Reading a nanobody interface with acylphosphatase

The starting design is a 118-residue nanobody that sits against a mostly helical patch of its target, acylphosphatase from Cupriavidus pinatubonensis. All structures here are computed, and every effect on binding is a prediction drawn from them, not a measurement.

Target sequence: METWHMTAHGRVQGVGYRAGCAQAAIALGVRGWVRNRADGTVEVMASGTIQQLEALRNWMQAGPPAAHVARVDVEPGQGKFEDFDLRPTL

Starting nanobody: QVQLVESGGGMVQPGGSLRLSCAASGFDFRSDAMSWVRRAPGKGPEWVSTIILSGDIVNYADSVKGRFTISRDNAKNTLYLQMNSLKPEDTALYYCAALDSLFFFFHWGQGTQVTVSS

Predicted complex (target, then binder):
Amino acid sequence: METWHMTAHGRVQGVGYRAGCAQAAIALGVRGWVRNRADGTVEVMASGTIQQLEALRNWMQAGPPAAHVARVDVEPGQGKFEDFDLRPTL
Amino acid sequence: QVQLVESGGGMVQPGGSLRLSCAASGFDFRSDAMSWVRRAPGKGPEWVSTIILSGDIVNYADSVKGRFTISRDNAKNTLYLQMNSLKPEDTALYYCAALDSLFFFFHWGQGTQVTVSS
């Protein structure tokens, strides 16, 4: 089990990214949360096996059809989670 | 048109077994992962198991590990969940899900009901 802090950059807000990310995480068994940031990015805290987290990151690189993802930054994260939650924009 | 159709659910006594199937049809199936997700009455979705692309890696929720086995038959384009030693807490609607990384959609089935009761 690891926790990754990931940030998606590009045209990633207002395109269904959070909802798509949450569905991907649930299907993959990844726990954590997703939220929009005021700077236009989408922020994810994700916990799972390395293989589950890599699958979620691959989804995040592509994003939903309306998105244009420039990059996804990955950093060490923290926390333990029981589900995957959509959080308010900060 | 993409379809995922689950079957094999039913009523069974505690300790019994069931085998769920998920037939995929209607597209050039390319998926990074296929999964089973369940929803018990009054609860949110609970991940059960994932088989990751190429079939090399399978993962299970702790609550089902050692009792459930996920597998795939590529010739039949079908995902399976073998459920042994069933418990009342396994009662749920079981959904098949597939990540289509080419079109960036999740395909979900309609679910098959599993009821474990005396």

Numbering is sequential along each chain and follows no antibody scheme. Target residues are always labelled as such, and the rest belong to the nanobody.

S35 in CDR1 and T50 in CDR2 hydrogen-bond to the backbone of target A27. In the framework, P45 rests on target I26, W47 on target L28 and G29, and W108 on target A27. I57 in CDR2 meets target Q51. From CDR3, F104 lies against target A62, and F106 covers target A24 and A27. This design is the first baseline, the best so far, against which a mutant is compared.

Q: What do I57H and F106H do together?

A: They are predicted to destabilize the complex greatly. Polar histidines replace the hydrophobic side chains on target Q51, A24 and A27, and no reliable binding position emerges. Lost nonpolar packing is a plausible cause.

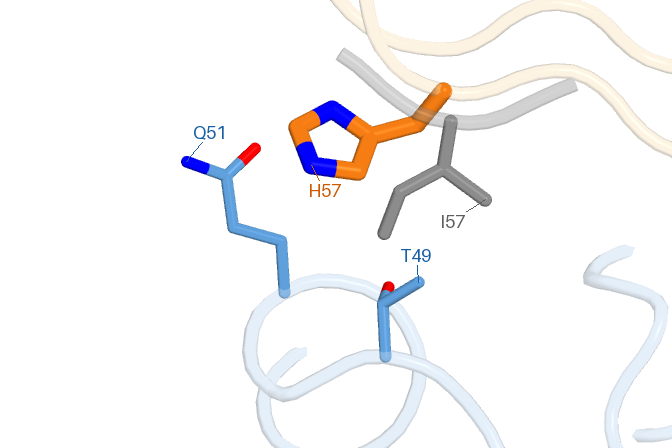
I57H near target T49 and Q51, with the old binder overlaid on the new pose, the old side chain gray, the new one orange and target residues blue. Dashes in these pictures mark polar contacts in a single prediction; some don't hold up in repeat predictions, and the text doesn't count them.

Q: How about L53P with F105Q?

A: A large destabilization is predicted. Neither original residue touches the target steadily, and the mutant cannot be placed with confidence, so contacts offer no explanation. Proline might distort CDR2.

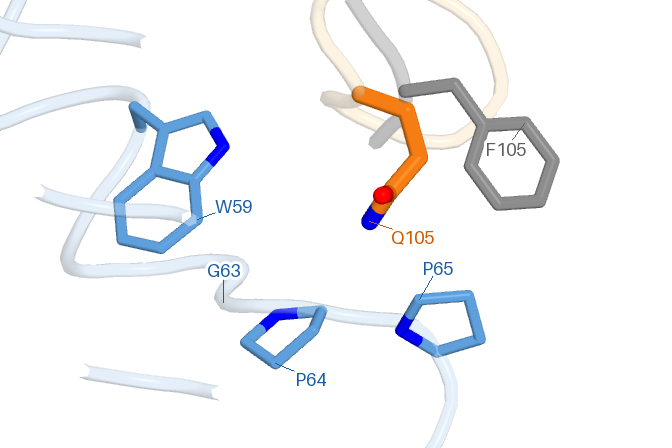
F105Q with target W59, G63, P64 and P65.

Q: What follows from I57D, F104M and F106L?

A: Predicted stability hardly changes, and the baseline stays. D57 and M104 keep their predecessors' partners, target Q51 and A62, while position 106 trades target A24 and A27 for target Q23. Added contacts elsewhere, including I52 on target Q52, bring no net benefit.

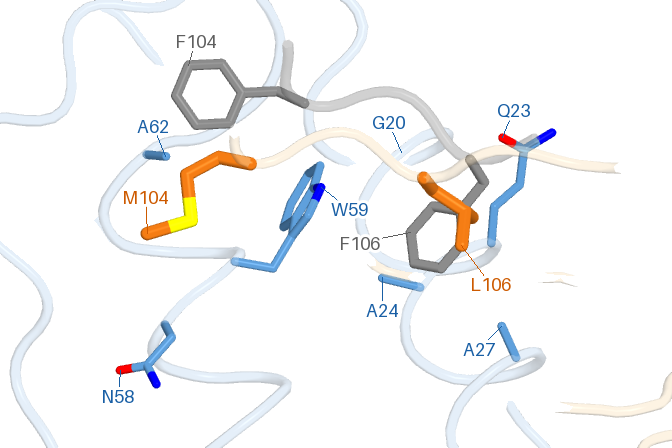
F104M and F106L with target Q23, A24, A27, W59 and A62.

Q: What if S35I, I52S and F106H are combined?

A: This mutant is predicted to destabilize the complex severely, and its placement is uncertain. Isoleucine lacks the hydroxyl that S35 offers the backbone of target A27, and histidine may suit target A24 and A27 poorly. I52 only grazes target Q51 beforehand. The three effects cannot be separated.

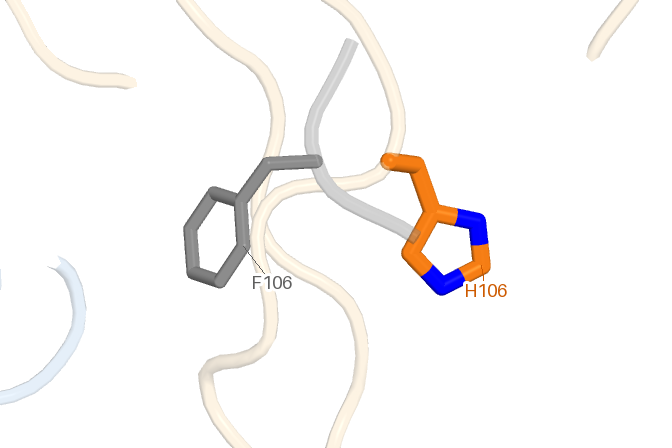
F106H, with the old binder overlaid on the new pose.

Q: How do I52W, I57D and F106L fare?

A: They are predicted to stabilize the complex greatly, and all three enter the baseline. Where I52 only grazes target Q51, W52 spreads across target L28, Q51, Q52 and A55. D57 loosens its contact with target Q51, and position 106 moves from target A24 and A27 to target Q23 and A27. The broad tryptophan ring is the likeliest contributor, since the other two edits also appear in a neutral mutant, although F104M clouds that comparison.

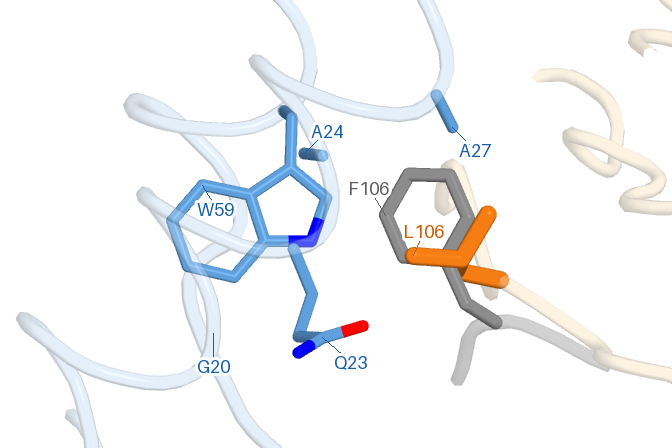
F106L with target G20, Q23, A24, A27 and W59.

Q: What does F104S do?

A: It is predicted to stabilize the complex and is carried forward. In the baseline it replaces, F104 merely brushes target W59. S104 brushes target W59 and A62, and T50 loses its bond to target A27. These contacts do not explain the gain, though the ring may fit awkwardly in this version of the loop.

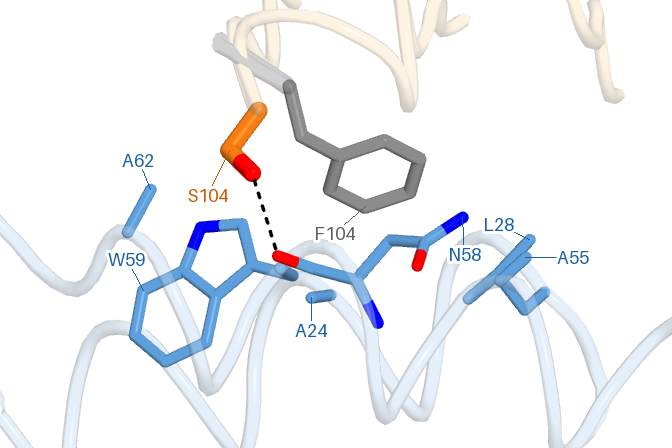
F104S with target N58, W59 and A62.

Q: And L106H by itself?

A: The prediction is a much less stable complex. Leucine lies against target Q23 and A24, whereas histidine scarcely reaches target Q23. L99 and F105 gain contacts, but V37, W52 and W108 lose packing on target I26, L28 and Q23, respectively. A polar ring seems ill suited to this helix face, which fits both earlier mutants carrying H106.

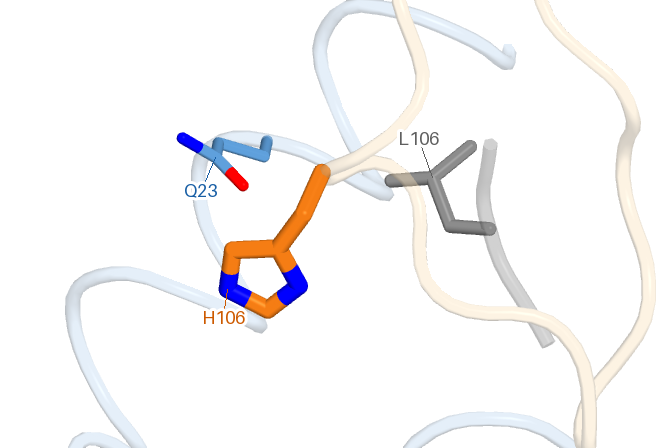
L106H near target Q23, with the old binder overlaid on the new pose.

Q: What comes of A33I?

A: It is predicted to leave stability about the same and is not kept. Unlike alanine, I33 reaches target L28, and new hydrogen bonds appear elsewhere. However, W52 stops packing against that leucine and W108 against target Q23, so gains and losses may cancel.

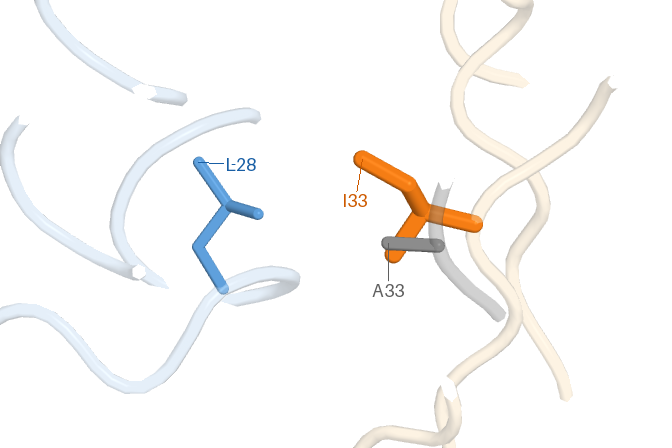
A33I with target L28.

Q: How does L106Y compare with the baseline?

A: Tyrosine is predicted to destabilize the complex. It covers target A24, A27 and L28 instead of target Q23 and A24, while L99 loses target L28 and V37 loses target I26. The larger side chain may disturb neighboring packing by more than new hydrogen bonds from D57 and S104 can repay.

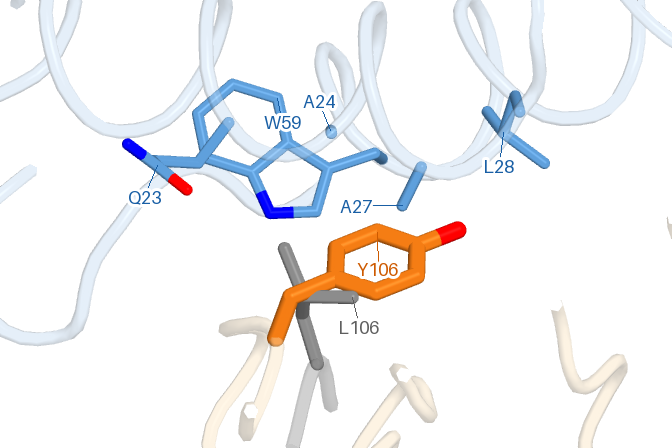
L106Y with target Q23, A24, A27 and L28.

Q: What is the effect of S54N?

A: Essentially none is predicted, so serine stays. Neither side chain makes steady target contact, and a new backbone hydrogen bond between F103 and target W59 brings no evident advantage.

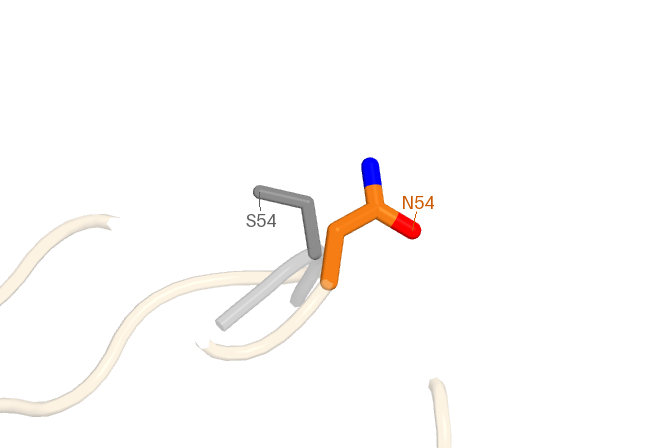
A close-up of S54N.

Q: What happens with S101L and S104M?

A: The pair is predicted to stabilize the complex and joins the baseline. M104 settles against target N58, W59 and A62, where serine offers only glancing contact. Position 101 goes from no steady contact to skimming target A55, and D57 gains a hydrogen bond to target Q51. Flexible, nonpolar methionine plausibly molds to this surface, but its share is not isolated here.

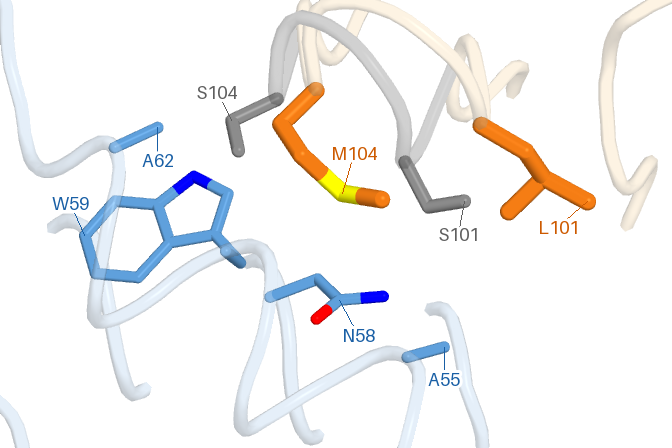
S104M and S101L with target A55, N58, W59 and A62.

Q: Where do G55T, L101M and M104Q lead?

A: Together they are predicted to destabilize the complex. Q104 keeps target A62 and bonds through its backbone to target W59, but gives up packing on target N58 and W59. M101 loses the light touch on target A55, while T55 gains one on target Q51. Thinner packing at 104 may contribute, as may lost contacts from V37, D57 and L106.

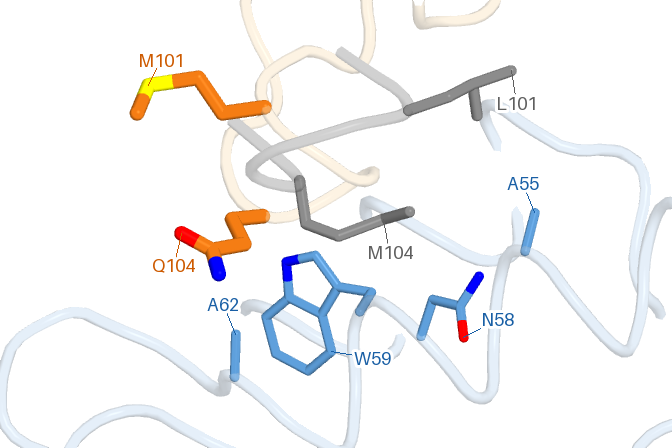
M104Q and L101M with target A55, N58, W59 and A62.

Q: What about F103N with M104F?

A: A slight destabilization is predicted. F104 covers target N58, W59 and A62 just as methionine does, and position 103 loses its faint contact with target A62. A ring at 104 thus seems tolerable in this setting, and either edit could account for the small cost.

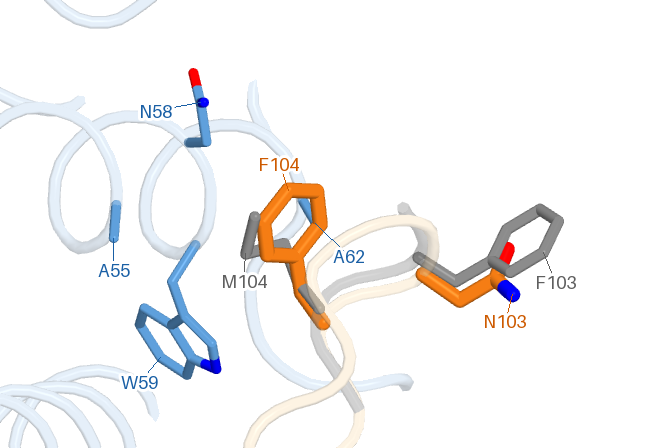
M104F and F103N with target A55, N58, W59 and A62.

Q: What does M104Q do alone?

A: It is predicted to destabilize the complex. Glutamine retains methionine's partners, target N58, W59 and A62, and even adds a hydrogen bond to the backbone of target W59. As the two side chains are similar in size, the likely cost is stripping water from a polar amide.

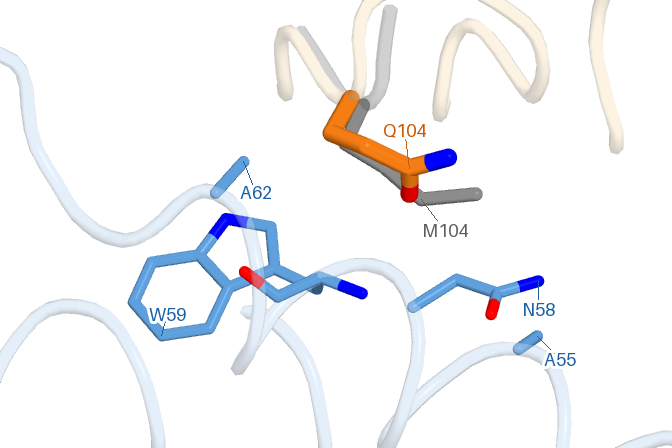
M104Q with target A55, N58, W59 and A62.

Q: How does the complex respond to T50Y, F103L and M104T?

A: It is predicted to be strongly destabilized. Y50 exchanges the bond to the backbone of target A27 for one to target T49 and leans on target Q52, while W52 loses target L28 and Q52. T104 no longer packs against target N58, and L103 loses the light touch on target A62. Tyrosine may crowd W52, though any of the edits could matter.

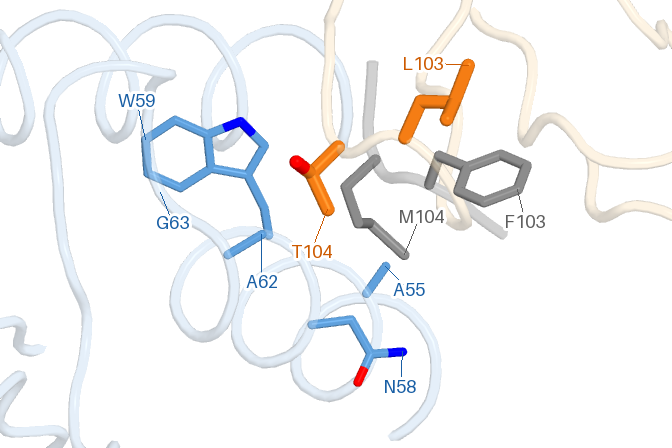
M104T and F103L with target N58, W59, A62 and G63.

Q: What results from D32N, S54G and M104G?

A: This combination is predicted to destabilize the complex. Positions 32 and 54 have no steady target contact before or after. G104 makes a backbone hydrogen bond to target W59 but has no side chain to cover target N58, W59 and A62, which is the most apparent explanation.

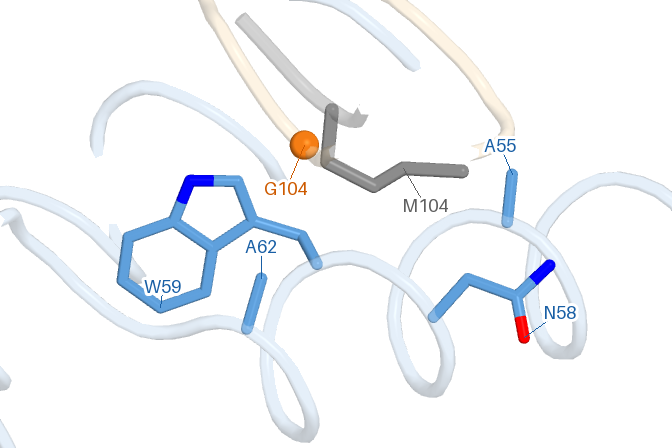
M104G with target A55, N58, W59 and A62.

Q: What do W52Y, M104Q and L106S bring?

A: They are predicted to destabilize the complex sharply. Y52 retains only target Q51 from tryptophan's broad footprint. Q104 shifts toward target G63, P64 and P65, and S106 only skims target Q23, A24 and W59. V37 and W108 lose contacts too, suggesting that several parts of the interface loosen at once.

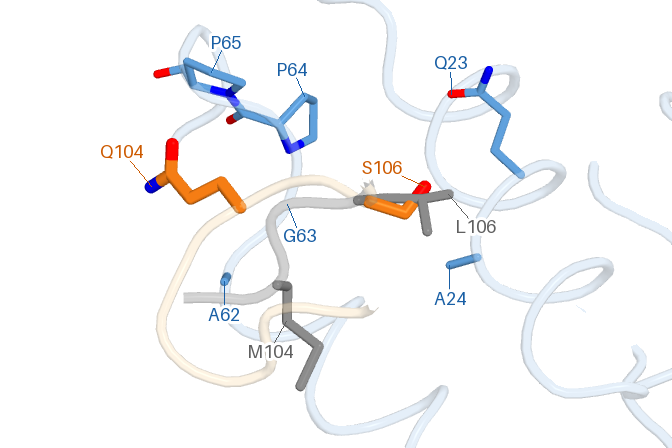
M104Q and L106S with target Q23, A24 and A62 through P65, with the old binder overlaid on the new pose.

Q: How does D32N fare on its own?

A: Predicted stability is about unchanged, and the baseline stands. Neither residue contacts the target steadily. The hydrogen bond from D57 to target Q51 disappears, which suggests that it contributes little.

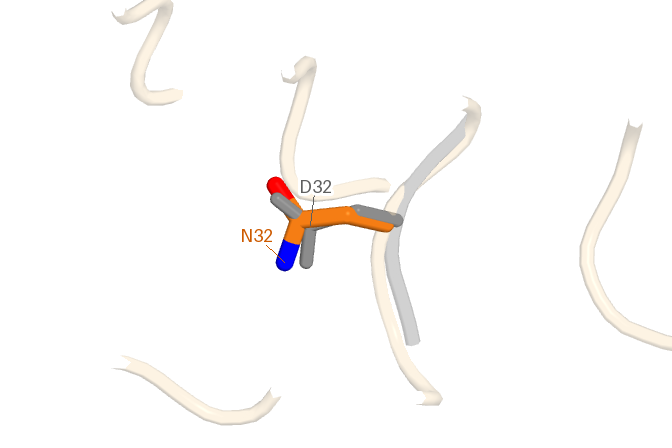
A close-up of D32N.

The best design overall carries I52W, I57D, S101L, F104M and F106L. It is predicted to form a far more stable complex than the starting design, and its interface is modeled with confidence.

Final nanobody: QVQLVESGGGMVQPGGSLRLSCAASGFDFRSDAMSWVRRAPGKGPEWVSTIWLSGDDVNYADSVKGRFTISRDNAKNTLYLQMNSLKPEDTALYYCAALDLLFMFLHWGQGTQVTVSS

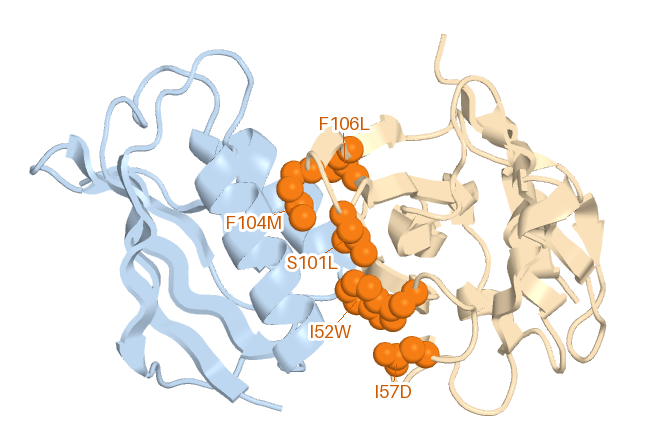
The whole final complex, with the target pale blue, the nanobody pale orange and side chains that differ from the start as orange spheres.

For this target, the predictions favor well-fitted, largely nonpolar side chains at three positions: tryptophan at 52 across target L28, Q51, Q52 and A55, methionine at 104 over target N58, W59 and A62, and leucine at 106 against target Q23 and A24. Around them, the favored design keeps the small hydroxyl side chains S35 and T50 bonded to the backbone of target A27, while V37, P45, W47, L99 and W108 pack along target Q23 and I26 through G29.

The predictions argue against histidine or tyrosine at 106 and against exchanging methionine for glutamine at 104. Less directly, since these edits come in combinations, they discourage shrinking W52, M104 or L106 and enlarging S35 or T50. Positions 32 and 54 tolerate asparagine without benefit. Extra hydrogen bonds repeatedly fail to improve predicted binding, so preserving the nonpolar packing appears to matter more.